# Nanobody recognition of a DUF2267 domain-containing protein

The target, a DUF2267 domain-containing protein from Actinomycetota: MNYDEALTKVQRATGVSSREEAQQLALAFLRTLGERLSGGETFDLASQLPLHLAEALPPLGSGEPFGVQEFYRRLAHRTGTDEQTAALHTRALMSLLREAVTGTAYAHVLAQLPQEYADLATGPAARE

The starting nanobody, numbered sequentially like the target: EVQLVESGGGLVQAGGSLRLSCVASGIIDNLDFMAWYRQPPGNERDWVATIVDDLIAYADSVKGRFTVSRDNAKNTLYLQMNSLEPEDTATYYCWDFIRDIWGQGTLVTVSS

Modelled complex:
């Protein structure tokens, strides 16, 4: 999935009004995800993303052990939305992320997330 | 082959109601990641609503008037449209945003 395709899908799935808003949402999501992930998993994930999106993921994740509600709070703050909207955005973007990457990268991301994040693991390919 | 089919559009007076259906078939075996869009005559497609699992978001212009639901047993997504206004006149599309599949659309005309 190239950069333009990724932003088009983000914009359409979330209903944000501009491509710039879709970009900011995608970057905020990846930054928040990168803060939760630890070790080299952020590097492996970033290597499969378009360069402009990969910049949101640091080479080594911060490994901050926050739960799913704090994930939503951070995303909501960064995007100027509420936590309910951030939850919908998070689930949609996790599903698009699964579509965007190959190999074990997505499975390794899910393996780092505790059970309270279980809803983020749901998607057509994740359940099959 | 056709994967999503919208129906239920028609002519209705302002203040009226319509219920649109979007029936999925083929490779679309669940409706967990779906959206409704509409295209007013002569304009681009506008976002109406998105449903992700049990979470639903609406465009500000339709909040409180439109409700999304689904019946997984019938593999059908619904859009209940109440208090319709002339500016709701459009062709309405459902979209599976994971598989990137659009329906053919159903026309809704709201007269004043």
């Amino acid at each position: 999935m190239n950069y333009d395709e990724a932003l088009t899908k983000v914009q359409r799935a979330t209903g944000v009004s501009s491509r710039e808003e879709a970009q900011q949402l995608a970057l905020a999501f990846l930054r928040t995800l990168g803060e939760r992930l630890s070790g080299g998993e952020t590097f492996d994930l970033a290597s499969q993303l378009p360069l402009h999106l990969a910049e949101a993921l640091p080479p080594l994740g911060s490994g901050e052990p926050f739960g799913v509600q704090e994930f939503y709070r951070r995303l909501a703050h960064r995007t100027g939305t509420d936590e309910q909207t951030a939850a919908l955005h998070t689930r949609a973007l996790m599903s698009l992320l699964r579509e965007a990457v190959t190999g074990t990268a997505y499975a390794h991301v899910l393996a780092q997330l505790p059970q309270e994040y279980a809803d983020l693991a749901t998607g057509p390919a994740a359940r099959e | 082959e056709v994967q999503l089919v919208e129906s239920g559009g028609g002519l209705v007076q302002a203040g009226g109601s319509l219920r649109l259906s979007c029936v999925a078939s083929g490779i679309i075996d669940n409706l967990d990641f779906m959206a409704w869009y509409r295209q007013p005559p002569g304009n681009e497609r506008d976002w109406v609503a998105t449903i992700v699992d049990d979470l639903i978001a609406y465009a500000d212009s339709v909040k409180g008037r439109f409700t999304v639901s689904r019946d997984n047993a019938k593999n059908t997504l619904y859009l209940q449209m109440n208090s319709l206004e002339p500016e709701d006149t459009a062709t309405y599309y459902c979209w599976d945003f994971i598989r990137d599949i659009w329906g053919q659309g159903t026309l809704v005309t709201v007269s004043s």

All structures and outcomes here are computed, and none has been confirmed by experiment.

## 1. F33V

Binder F33, in CDR1, rests against target S95, G123 and P124. With valine in its place, predicted binding is stronger, and the variant becomes the incumbent, the design to beat. V33 only grazes target A13, A92 and S95, but in CDR3, W95 gains contact with target A13 and F97 forms a backbone hydrogen bond with target K9. Removing the ring may let CDR3 settle closer.

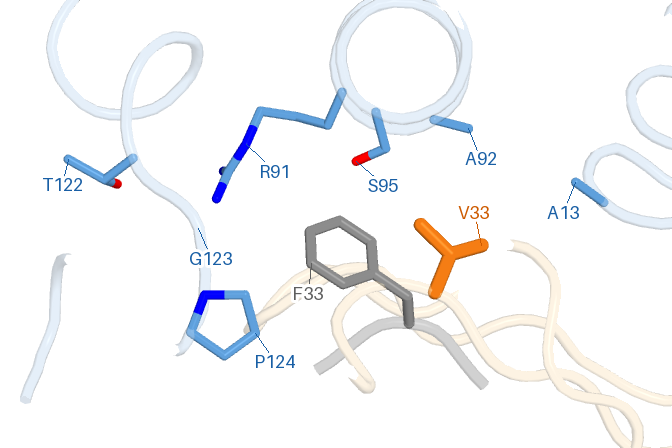
F33V near target A13, A92, S95 and P124, with the old side chain gray, the new one orange and target residues blue. These views use one predicted model apiece and draw its polar contacts as dashes; the text follows the consensus of the predictions, so the two can differ.

## 2. V52P

V52, in the binder's CDR2, lies against helical target residues L88 and R91. Proline is predicted to be very damaging, and no reliable complex emerges. Its ring restricts the backbone and removes an amide hydrogen, which may distort CDR2.

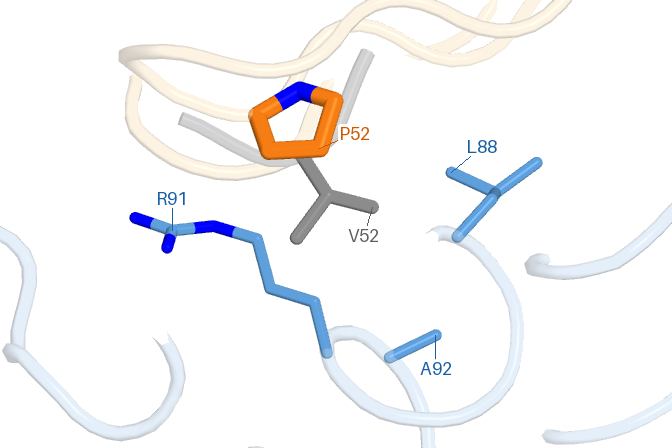
V52P with target L88, R91 and A92.

## 3. N30H

The binder's CDR1 residue N30 touches target P124. Histidine is predicted to be tolerated, with no real gain, so the incumbent stays. H30 meets the same proline, suggesting that the ring adds nothing useful.

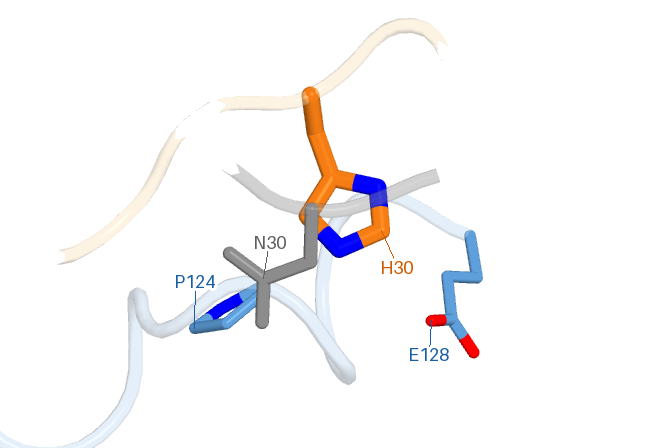
N30H near target P124 and E128, with the old binder superimposed on the new pose.

## 4. I98D

Binder I98, in CDR3, contacts target S95 and E99 and makes a backbone hydrogen bond with target K9. The aspartate variant ranks higher and becomes the incumbent. D98 forms a salt bridge with target R98, which apparently outweighs the lost contacts, including that of binder N30 with target P124, and the nearby negative charge of target E99.

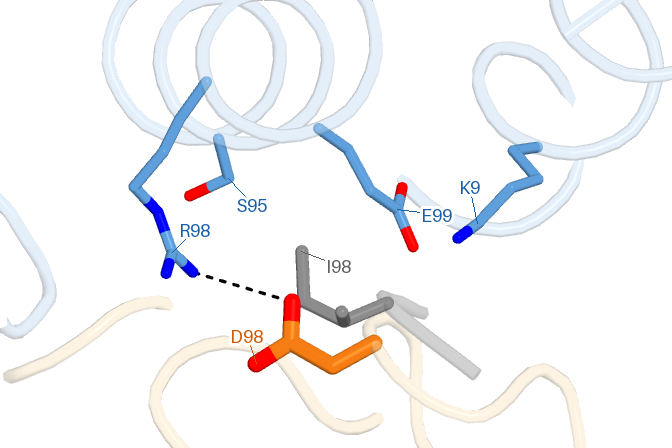
I98D among target K9, S95, R98 and E99.

## 5. T50V

T50, in the binder's CDR2, touches target A13 and hydrogen-bonds to its backbone. Valine is strongly disfavored by the calculation, which finds no dependable binding mode. Valine has nearly the shape of threonine but lacks the hydroxyl, so that hydrogen bond is probably important.

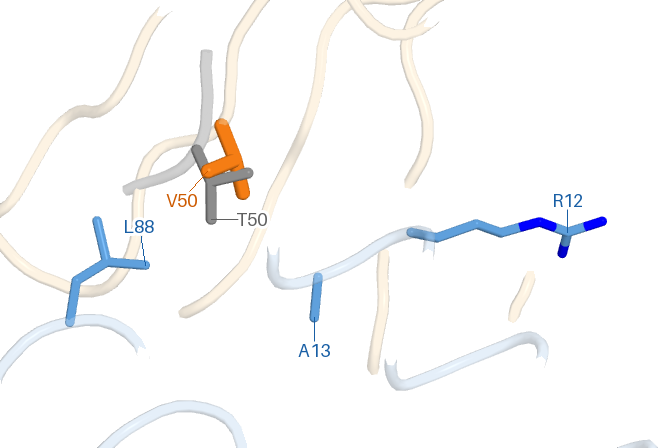
T50V with target R12, A13 and L88.

## 6. W95Q and F97W

In the binder's CDR3, W95 covers target R12 and A13, while F97 contacts target K9, A13, S95 and L96. The double mutant ranks far lower, and its placement is uncertain. Losing the broad ring at position 95 is a plausible cause, though this trial cannot separate the mutations.

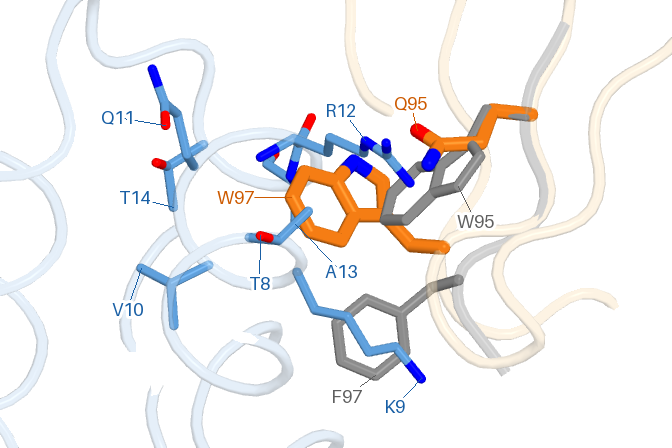
W95Q and F97W, superimposed on the earlier pose, near target K9, R12 and A13.

## 7. L55F

Binder L55, in CDR2, sits against target A87 and L88. Predicted binding is much weaker with phenylalanine. F55 keeps both partners and binder T50 gains target L88, but binder D54 loses its salt bridge with target R91. The ring may fit poorly enough to shift CDR2.

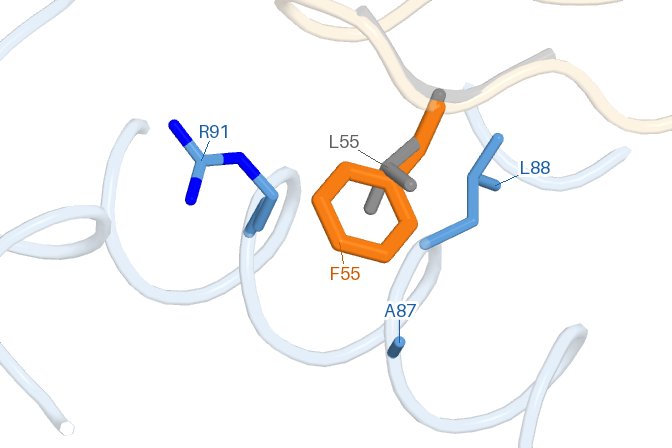
L55F with target A87, L88 and R91.

## 8. A35D and D98R

Binder A35, in CDR1, grazes target R12, and binder D98 pairs with target R98 near E99. Together the mutations are expected to hurt badly, and no credible complex is found. Arginine would turn an attraction to target R98 into repulsion, while D35 may bury a charge. Either could be responsible.

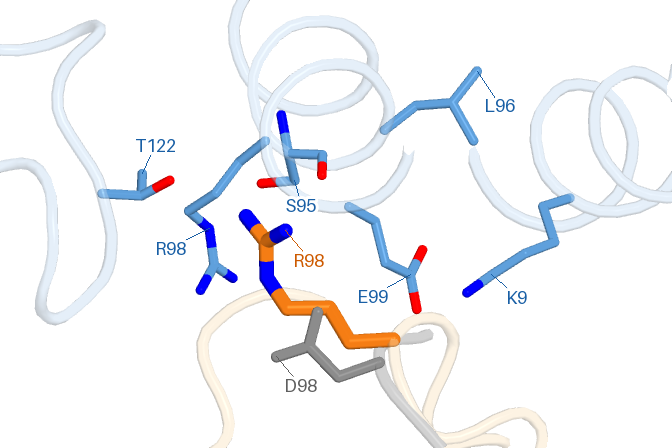
D98R, superimposed on the earlier pose, near target K9, R98 and E99.

## 9. L55A

Binder L55 still lies against target A87 and L88. Shortening it to alanine is predicted to be very damaging. A55 touches target R91 instead, and binder D53 loses its salt bridge with that arginine. New bonds from binder D32 to target R98 and binder D98 to target K9 do not compensate. Since phenylalanine also ranks far lower, this site seems to need leucine's size and shape.

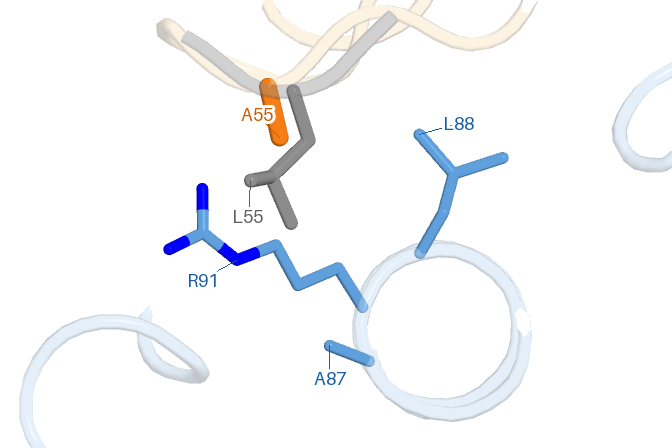
L55A with target A87, L88 and R91.

## 10. I56L, D98S and D100F

The binder's CDR2 residue I56 brushes target L88, while its CDR3 aspartates D98 and D100 pair with target R98 and R12, respectively. This variant ranks far lower and cannot be placed with confidence. Removing both acidic partners of the arginines is a likely reason, although no mutation is isolated.

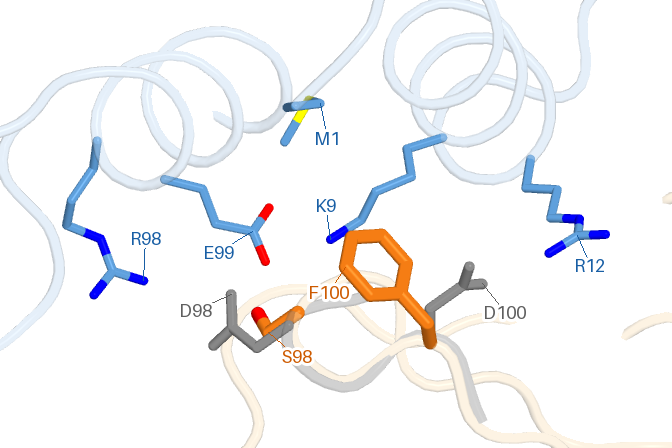
D98S and D100F, superimposed on the earlier pose, near target R12, R98 and E99.

## 11. N30S, V52A and A57N

Binder N30 now grazes target R98. In CDR2, V52 contacts target L88 and R91, and A57 touches the same leucine. Predicted binding is weaker for the triple mutant. S30 skims target G123 and R127, N57 adds target T85, and A52 loses target L88. Binder D32 gains a salt bridge with target R91, but binder D54 and D98 lose theirs. Reduced bulk at position 52 may contribute to this rearrangement.

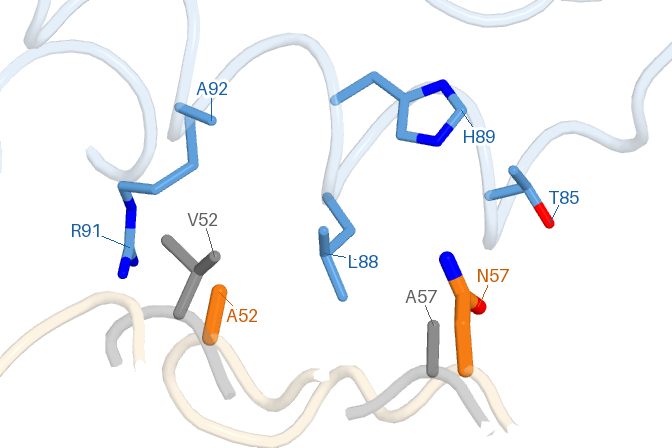
V52A and A57N near target T85, L88 and R91.

## 12. V33L and V52I

Binder V33 has only glancing contact with target A13 and S95, and binder V52 meets target L88 and R91. The pair is favored by the calculation and enters the incumbent. L33 nestles against target A13 and A92, while I52 extends its contacts to A92 as well. Slightly larger aliphatic side chains probably fill the space over these small alanines, though the credit cannot be divided.

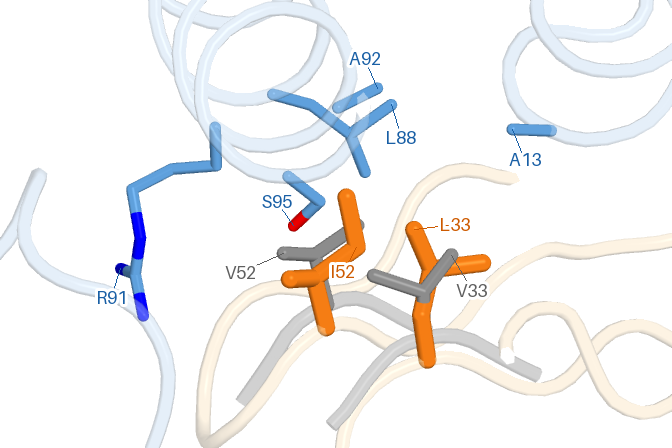
V33L and V52I with target A13, L88, R91 and A92.

## 13. D32Y, D98Q and D100E

Binder D32, in CDR1, hydrogen-bonds to the backbone of target G123, and binder D98 and D100 bridge to target R98 and R12. The combination is expected to hurt greatly, yielding no trustworthy pose. Q98 gives up a charge and E100 lengthens an acidic side chain, so disturbed salt bridges are one possible explanation.

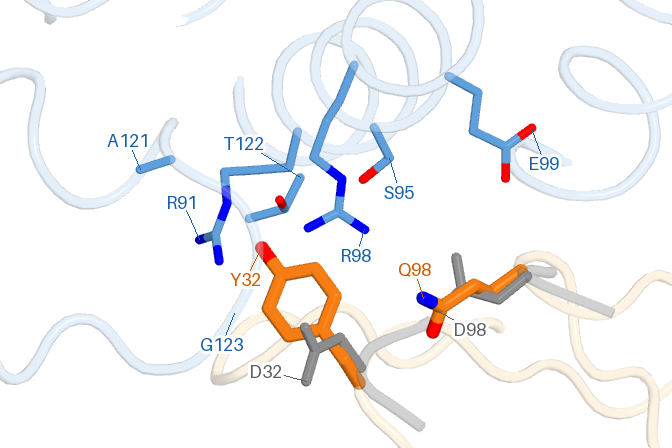
D32Y and D98Q, superimposed on the earlier pose, near target R98, E99 and G123.

## 14. D32Y, A57Q and F97W

Binder D32 bonds to target G123, and binder A57 touches target L88. Binder F97 spans target K9, A13, S95, L96 and E99. These mutations are predicted to be advantageous together, and all are carried forward.

Y32 lies along the target loop T122–P124, and Q57 keeps target L88. W97 retains the phenylalanine's contacts, adds target V10 and hydrogen-bonds to target E99. Binder I52 and D53 also gain hydrogen bonds, to target R91 and T122 respectively. Broader aromatic coverage may explain the gain, though no mutation is tested alone. The result also suggests that the accompanying mutations, more than W97 or Y32, caused the losses in trials 6 and 13.

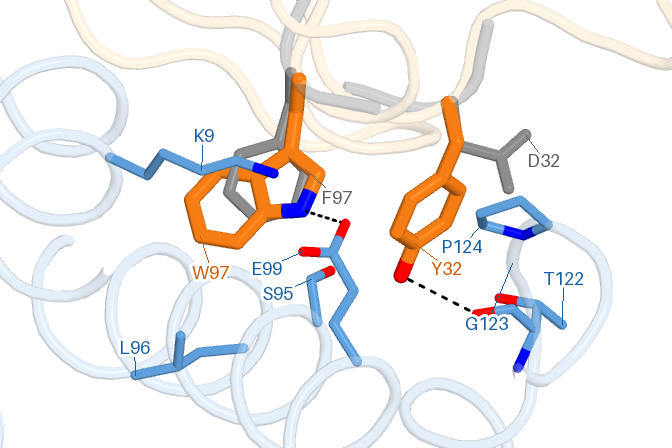
D32Y and F97W with target K9, L96, E99 and T122–P124.

## 15. L33Y, W95D and D98Y

Binder L33 contacts target A13 and A92, and binder W95 covers target K9, R12 and A13. Binder D98 lies near target E99, its salt bridge no longer evident. The variant ranks lower despite new polar contacts: Y33 with target R98, D95 with target R12, and Y98 with target K9 and E99. Y33 leaves the alanines for target S95 and P124, and CDR2 loses bonds to target R91 and T122. The new bonds apparently cannot replace the former close fit.

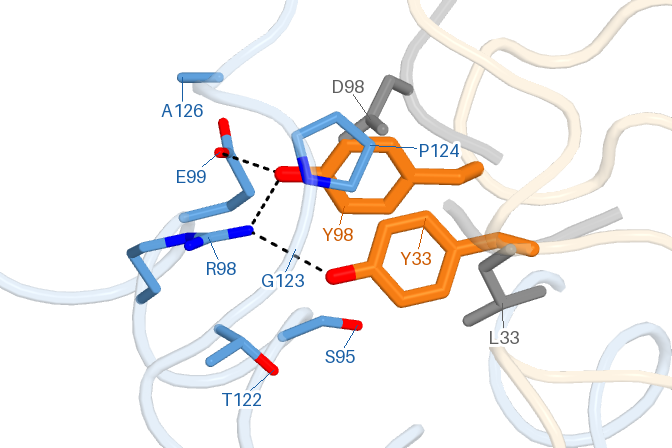
L33Y and D98Y near target S95, R98, E99 and P124.

## 16. Y32V and Q57F

Binder Y32 rests on target T122–P124, and binder Q57 on target L88. With both mutations predicted binding is weaker, so the incumbent stands. V32 reaches only target G123. F57 keeps target L88, but binder I52 loses it and binder L55 loses target A87. Less loop coverage, crowding in CDR2, or both may be responsible.

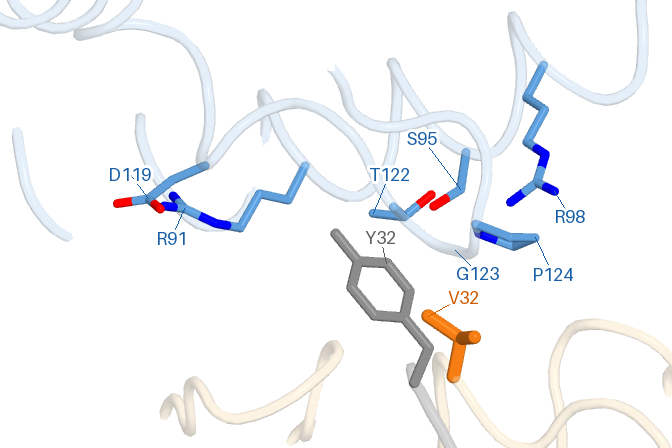
Y32V near target T122, G123 and P124.

## The resulting design

The best design is that of trial 14, which carries D32Y, F33L, V52I, A57Q, F97W and I98D. It ranks far higher than the start, and its interface is predicted with confidence.

Its sequence: EVQLVESGGGLVQAGGSLRLSCVASGIIDNLYLMAWYRQPPGNERDWVATIIDDLIQYADSVKGRFTVSRDNAKNTLYLQMNSLEPEDTATYYCWDWDRDIWGQGTLVTVSS

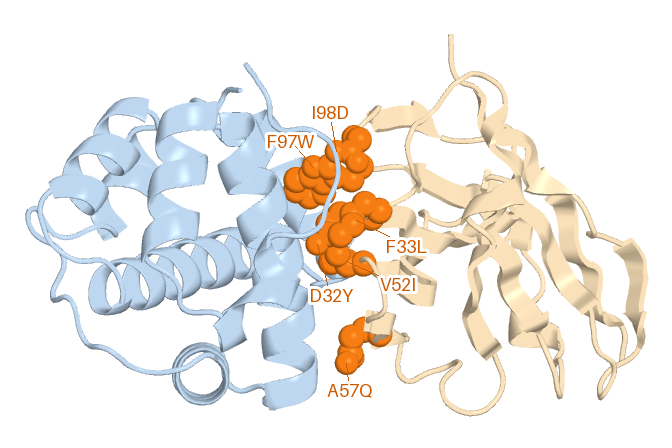
The final complex, with the target pale blue, the binder pale orange and side chains that differ from the start as orange spheres.

## What the predictions favor

Against target A13, A87, L88 and A92, the predictions favor medium-sized aliphatic binder residues: L33, I52 and especially L55. The hydroxyl of binder T50 appears essential for bonding to the backbone of target A13.

Aromatic residues suit the surrounding surface. Binder W95 and W97 cover the target helix bearing K9–A13, with W97 also reaching target L96 and E99, and binder Y32 covers the T122–P124 loop. Framework residues Y37, W47 and W102, never varied, add contacts with target R12, T14 and G15.

The target's arginines are met by acids: binder D53 and D54 at R91, and binder D100 at R12. Aspartate is also preferred at binder position 98, although its salt bridge is absent from the final model.

The calculation disfavors proline at binder position 52, valine at 50, phenylalanine or alanine at 55, and, less certainly, aromatic rings at 33. Every variant replacing binder W95 or D98 also ranks lower, though each carries other mutations too.